# Design review: a minibinder against a Bacillota Se/S carrier-like protein

## The starting design

The starting design was a 72-residue, three-helix minibinder that lay with its second and third helices against the target, a putative Se/S carrier protein-like domain-containing protein from Bacillota. All structures and outcomes described here were computed, and none was measured in the laboratory.

Target sequence: MQEYGVVLFYSTHEAMKAEKLAKEAQLNVRIIPTPEKIHASCGFSLKYELAEEAALCARLLQAEVQAEGFYHVKREGLKTEYELREDL

Starting binder sequence: GERIRELIEEIAELIEEFYEKYEGEESPDVRDVRYLIDQYEENLGFLLEQMSVEGIIDYLEEFLEFLEDVLA

Predicted structure:
């Protein structure tokens, strides 16, 4: 069982900018293809560690990078469950 | 770099393994993985041109780990 966050962006440019900002802040993030089941404007998203969520959100806000949405993900092998985080 | 080429080659081997293992299977879970493989193959050239060396290595390592978990 893996648990992690996925943050969505309105464009590939914004996803890449967010990745750069997060890595400069020493956060552990990775670009991933946006899961098919998640409706998003852009085919790329950032995978992040849940423990670092507050730090990531703070960096995005500081840089005025607007996230399209946040999901918490639980995955085991082929099976994946998504929880939209409307509070973020 | 050589690390990027090694990752791409290893991913290609796992993609072949996935298609062999799930040949003919049409479950939603398998179709979701096929979709992600298609997106990977479609976008790799673009990402190699746009991402930093560190960024593309992380992207490739993440996708490799994903496929390894799927095939485990």

Helix 2 supplied much of the packing. Binder L36 rested on target P33, binder N43 and L47 on target F44, and binder F46 and Q50 on target T12 and M16, respectively. Near the start of that helix, binder D32 and Y35 met the target loop carrying E36 and K37.

Helix 3 presented an acidic face, with binder D58, E61, E62, E65 and D69 forming salt bridges across target K23, R30, K47 and R75. Among these acids, binder Y59 lay on target I31 and P33, and binder F66 on target R75. At one end of the bundle, binder Y22, D29 and V70 gathered around target L78.

## Helix 1 and the patch around target L78

The first step, E20R, left predicted binding about where it was. Binder position 20, in helix 1, had no lasting contact with the target as either glutamate or arginine, which probably explains why reversing its charge mattered so little. The starting design remained the current lead.

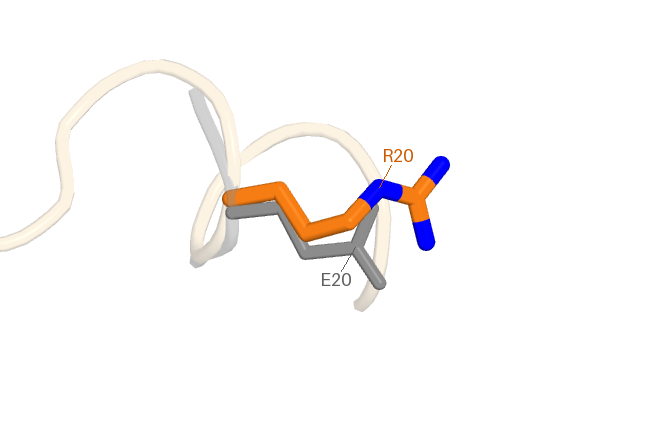
E20R, with no target residue near enough to draw; close-ups show the old side chain in gray, the new one in orange and target residues in blue. Dashes in these pictures mark polar contacts in a single prediction; the text counts only contacts that most of the models share.

V70M was predicted to bind far more weakly and was dropped. The binder's valine, near the end of helix 3, had rested against target L78, and with methionine there the complex could not be modelled reliably. A compact, branched side chain may fit this spot better than a long, flexible one.

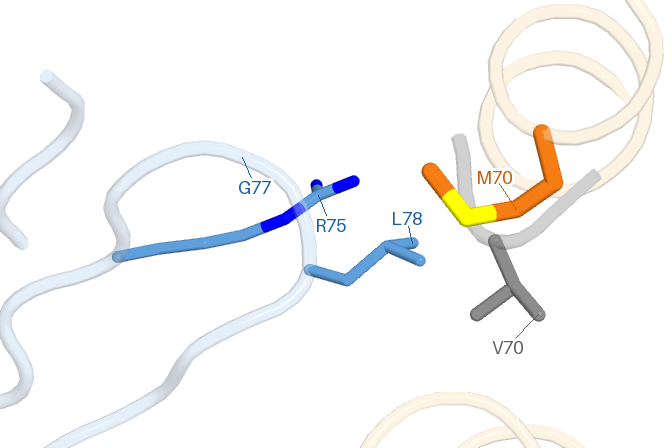
V70M beside target R75, G77 and L78.

D29T gave a much poorer predicted binder. Binder D29 had also touched target L78, from the start of helix 2, and the variant's placement was uncertain. Aspartate often stabilizes the first turn of a helix, and here it lay near target K37 and K79, so threonine may have cost both local structure and a favorable charge.

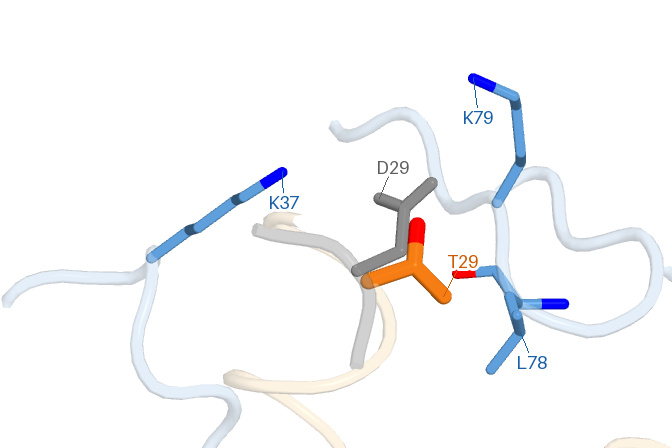
D29T, laid onto the earlier design's pose, with target K37, L78 and K79.

## The rim at target K23 and the surface around P33 and F44

E54S made no appreciable difference to the prediction and was not kept. Binder E54, early in helix 3, only grazed target K23, and serine did the same. The negative charge apparently contributed little from that position.

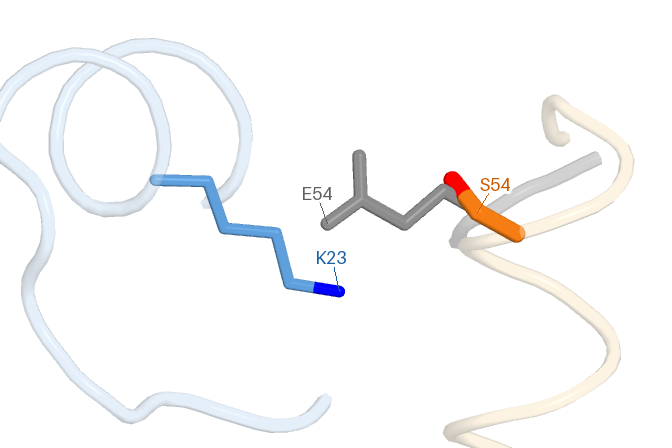
E54S near target K23.

With Q39F, the design was expected to bind about as well as the current lead. The binder's glutamine in helix 2 had just brushed target P33, whereas phenylalanine settled against target P33, G43 and F44. Elsewhere, binder D69 stopped packing against target R75. The added nonpolar contact brought no net benefit, and glutamine stayed.

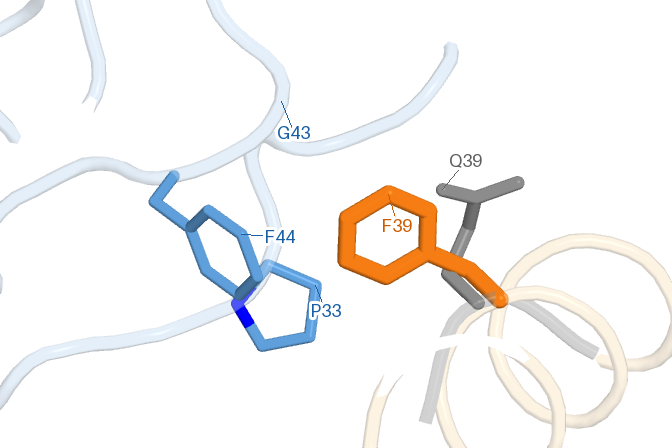
Q39F with target P33, G43 and F44.

E54D was predicted to be neutral and was set aside. The shorter acid lost even the glancing contact with target K23, and binder D69 again lost its packing on target R75. Together with the serine result, this suggested that the interface depended little on binder position 54.

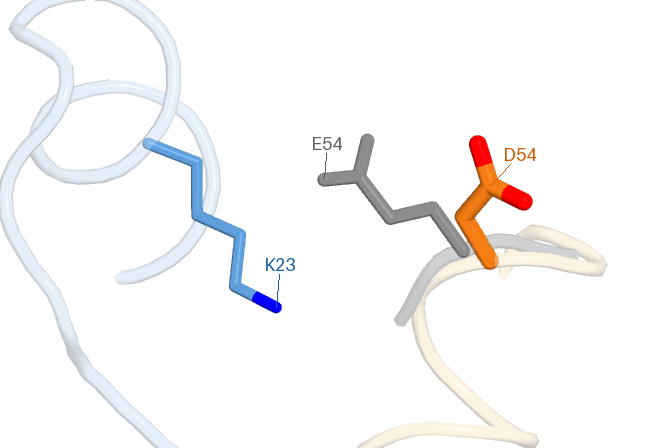
E54D and target K23.

Y59V was expected to hurt binding. The binder's tyrosine had reached from helix 3 across target I31 and P33, and the valine variant found no dependable position on the target. Aromatic rings stack well on proline and cover broad nonpolar surfaces, which valine was probably too short to do.

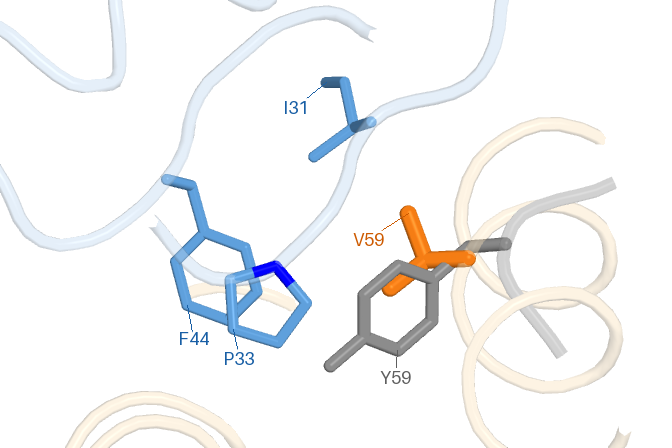
Y59V with target I31, P33 and F44.

The next step, L47I, produced a poorer predicted binder. Leucine in the binder's helix 2 had leaned on target F44, but with isoleucine the arrangement of the two proteins was in doubt. These residues match in size, so shape is the likelier cause: isoleucine branches closer to the backbone and is somewhat less comfortable in a helix.

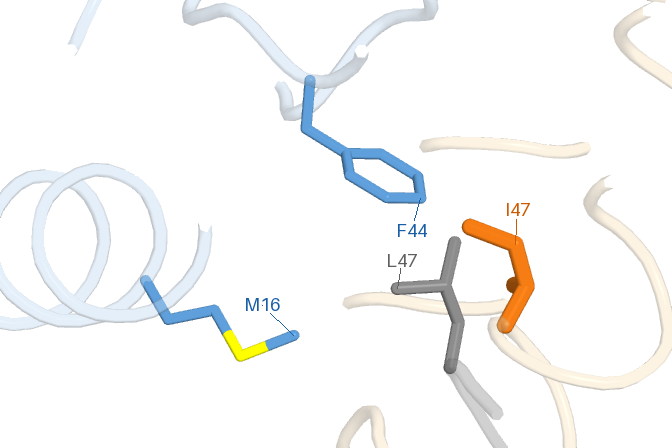
L47I beside target M16 and F44.

## The target's charged side chains

Predicted binding fell sharply with D58A. Binder D58, in helix 3, had formed a salt bridge with target K23, and no trustworthy complex emerged for the variant. Since alanine suits helices well, the loss of a polar partner for the lysine seems a better explanation than damage to the fold.

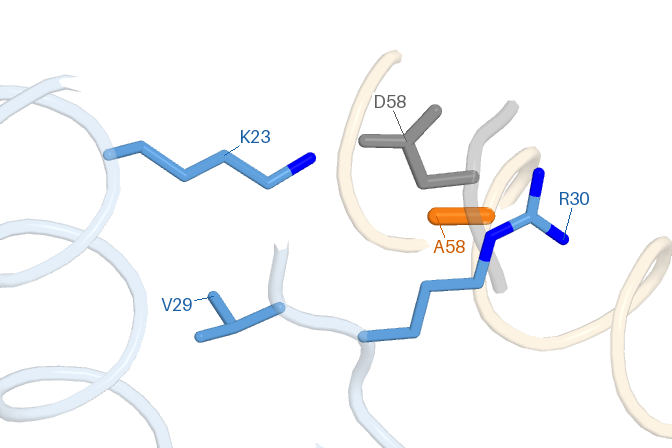
D58A with target K23, V29 and R30.

The Y35K variant was predicted to bind more weakly. The binder's tyrosine in helix 2 had lain against target E36. Lysine might in principle pair with that glutamate, but the variant could not be placed with confidence. The broad face of the ring may have been worth more here than an opposite charge.

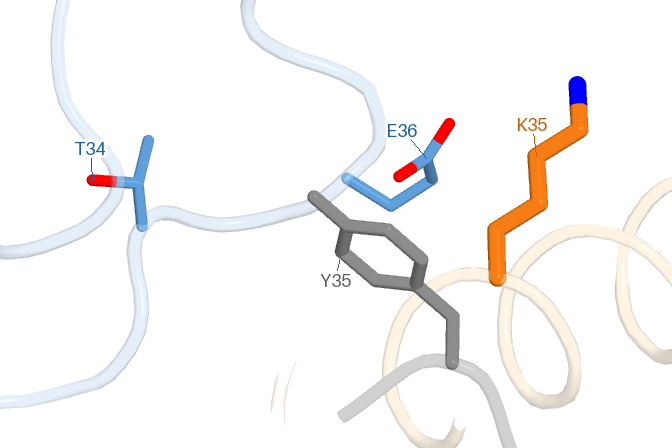
Y35K near target T34 and E36.

E62N was expected to hurt badly. From the middle of helix 3, binder E62 had packed against target R30, I32 and K47 while forming salt bridges with the arginine and the lysine. Asparagine, shorter and uncharged, presumably could not fill either role, and the binding mode was left unresolved. The starting design was still the current lead.

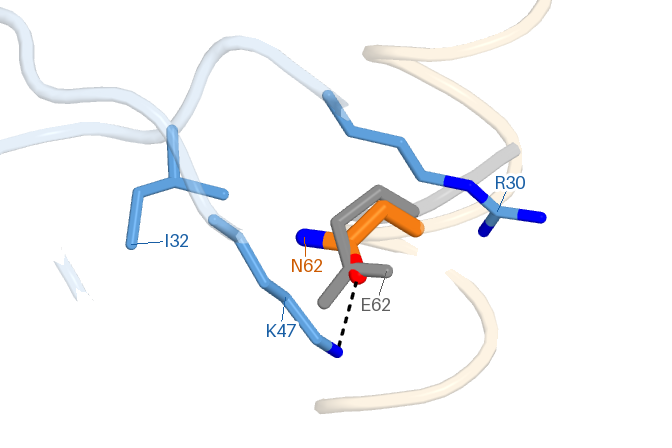
E62N among target R30, I32 and K47.

## The target's stretch from I31 to P35

L36M was predicted to bind more tightly and became the current lead. Leucine in the binder's helix 2 had touched target P33, and methionine kept that contact while extending to target P35. Its unbranched, flexible chain plausibly followed the proline-rich surface more closely.

Nearby, binder D32 exchanged its salt bridge with target K37 for hydrogen bonds to target Y82 and the backbone of target E36 and K37. Binder M51 eased away from target I31. Some of the benefit may therefore have come from how the neighbors resettled.

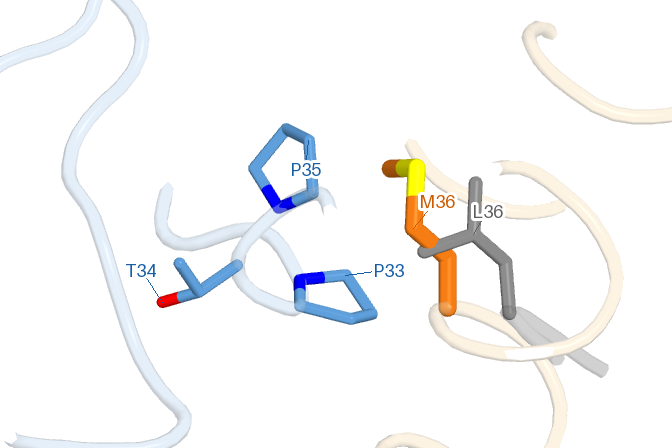
L36M with target P33, T34 and P35.

Y59R, made on this new lead, was a far poorer predicted binder. Binder Y59 had been lying on target I31 and I32, and the arginine variant gave no convincing complex. Valine had offered nonpolar character without reach, and arginine offered reach with a charge. That both fell short suggests a preference for a large, uncharged ring.

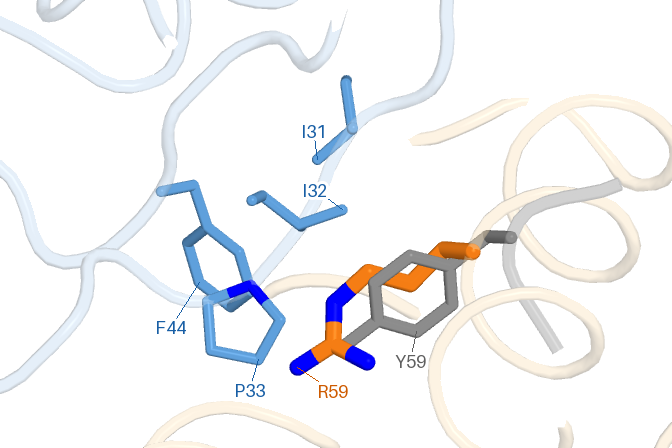
Y59R with target I31, I32, P33 and F44.

M51G weakened predicted binding and was not carried forward. Binder M51, in the loop between helices 2 and 3, had lightly touched target M16, E19 and I31, whereas glycine made no persistent contact. Binder E54 gained a salt bridge to target K23 and binder M36 reached target E36, but binder D32 lost its new hydrogen bonds. Removing the side chain may have loosened the loop and shifted how the binder sat.

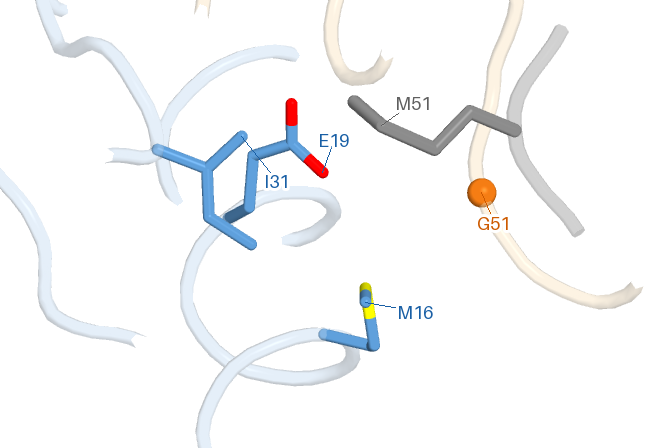
M51G near target M16, E19 and I31.

## Helix 3 and the binder's N-terminus

D58Q was expected neither to help nor to hurt, so aspartate was retained. In the current lead, binder D58 formed salt bridges with target K23 and R30. Glutamine hydrogen-bonded to that lysine and still lay against the arginine. Binder Q39 gained packing on target P33, while binder E61 and E62 lost their bridges to target R30 and binder E62 left target I32. Set beside the alanine result on the starting design, this suggested that position 58 needed a polar group more than a charge.

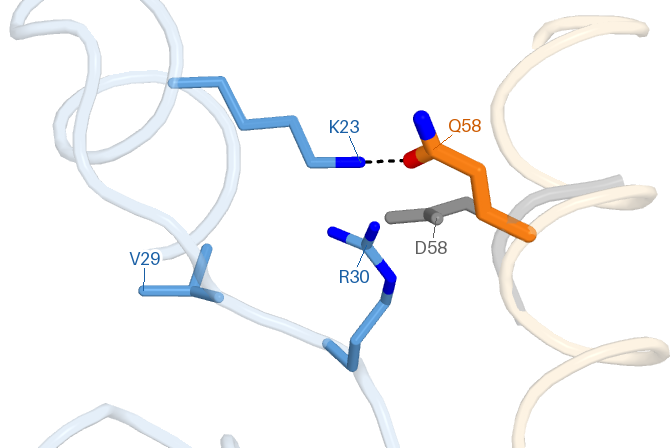
D58Q with target K23, V29 and R30.

After G1S, predicted binding was essentially unchanged, and so the current lead stood. Neither residue at the binder's N-terminus engaged the target. Binder D58 lost its packing and salt bridge with target R30, a distant change that the contacts at position 1 did not explain.

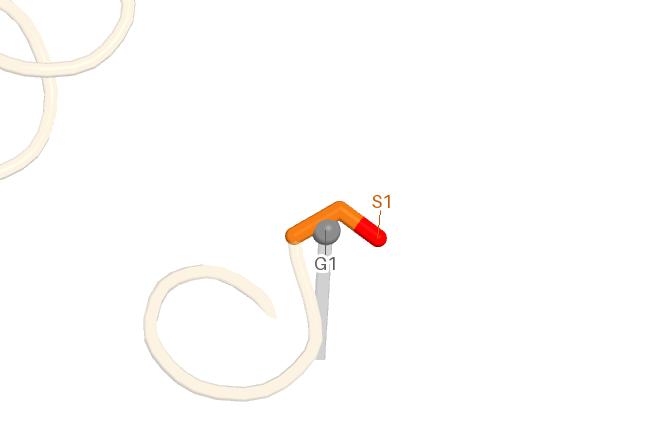
G1S, with no target residue close enough to be shown.

F66N was predicted to bind much more weakly. The binder's phenylalanine in helix 3 had rested against target R75, and without it the binder had no well-defined position on the target. An aromatic face can pack along an arginine and attract its positive charge, and a small amide is probably a poor substitute on both counts.

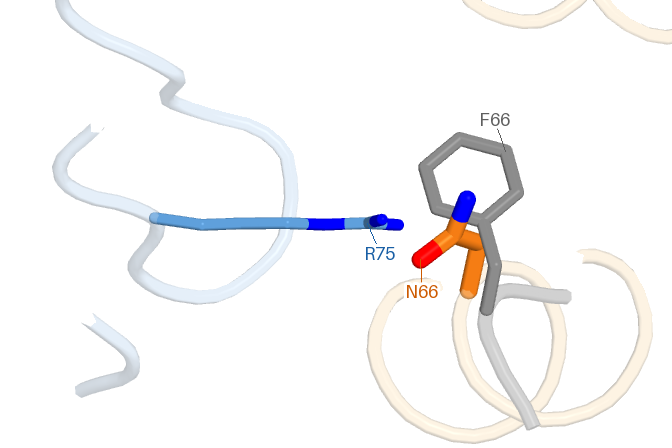
F66N beside target R75.

## The target loop at E36 and K37

D32E gave a far better predicted binder and joined L36M in the current lead. Aspartate in the binder's helix 2 had sat against target P35 and K37, hydrogen-bonding to the loop backbone and to target Y82. Glutamate gave up the backbone bonds and the proline contact, but held the bond to target Y82 while forming a salt bridge with target K37. Its extra methylene probably let it reach both partners at once.

Elsewhere, binder Q39 and M51 closed onto target P33 and I31, respectively. Binder D29 lost a bridge to target K37, binder D58 lost its bridge to target R30, and binder Y35 moved off target P35.

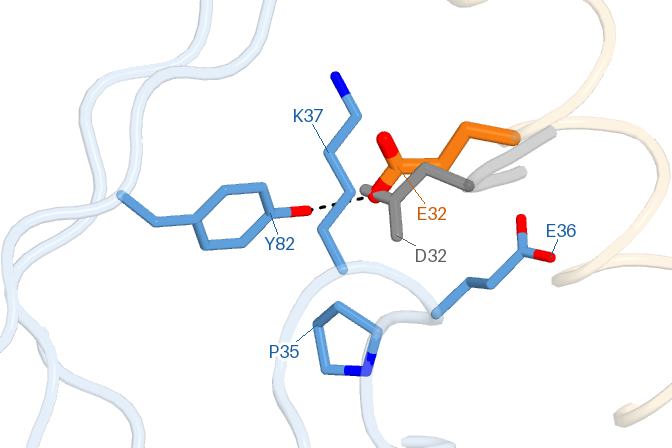
D32E with target P35, E36, K37 and Y82.

## The binder loop beside target I31

M51L was expected to help, and it was carried forward. Like methionine, leucine packed against target I31. The differences lay next door, where binder L47 took over contact with target M16 from binder F46 and Q50. Read alongside the glycine result, this suggested that the loop benefited from nonpolar bulk, and that the less flexible leucine may have seated the end of helix 2 more snugly.

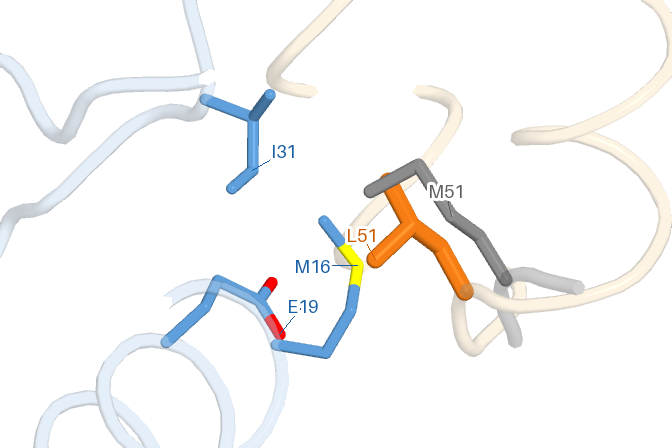
M51L with target M16, E19 and I31.

## The whole interface

The best design overall was D32E/L36M/M51L. It was predicted to bind far more tightly than the starting design, and its interface was modelled with confidence.

Final binder sequence: GERIRELIEEIAELIEEFYEKYEGEESPDVREVRYMIDQYEENLGFLLEQLSVEGIIDYLEEFLEFLEDVLA

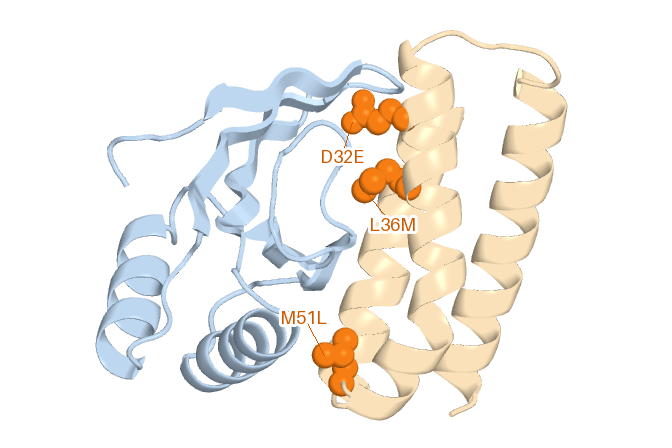
The final complex, with the target in pale blue, the binder in pale orange and the side chains of D32E/L36M/M51L as orange spheres.

## What the target wants from a binder

The predictions favored closely fitted nonpolar packing over target M16, I31, P33 and F44. On the binder, that meant a flexible methionine at 36, leucines at 47 and 51, and an aromatic ring at 59. Rings were also preferred at binder 35, against target E36, and at binder 66, against target R75.

Around this packing, they favored acids that could reach the target's basic residues: glutamate at binder 32 for target K37 and nearby Y82, and glutamate at binder 62 for target R30 and K47. Binder 58 needed a polar partner for target K23, with either aspartate or glutamine serving. Binder D29, which ended up touching target L78 and pairing with target K79, was worth keeping. So was binder V70, although it was no longer a clear contact in the final complex.

The predictions argued against trading the interface rings for small or charged residues, trimming the acids at binder 29, 58 and 62 to small neutral ones, and placing isoleucine at 47, glycine at 51 or methionine at 70. The edits tried at binder 1, 20, 39 and 54 changed little. Every predicted gain came from keeping the chemical character of a residue already at the interface while adjusting its length or shape.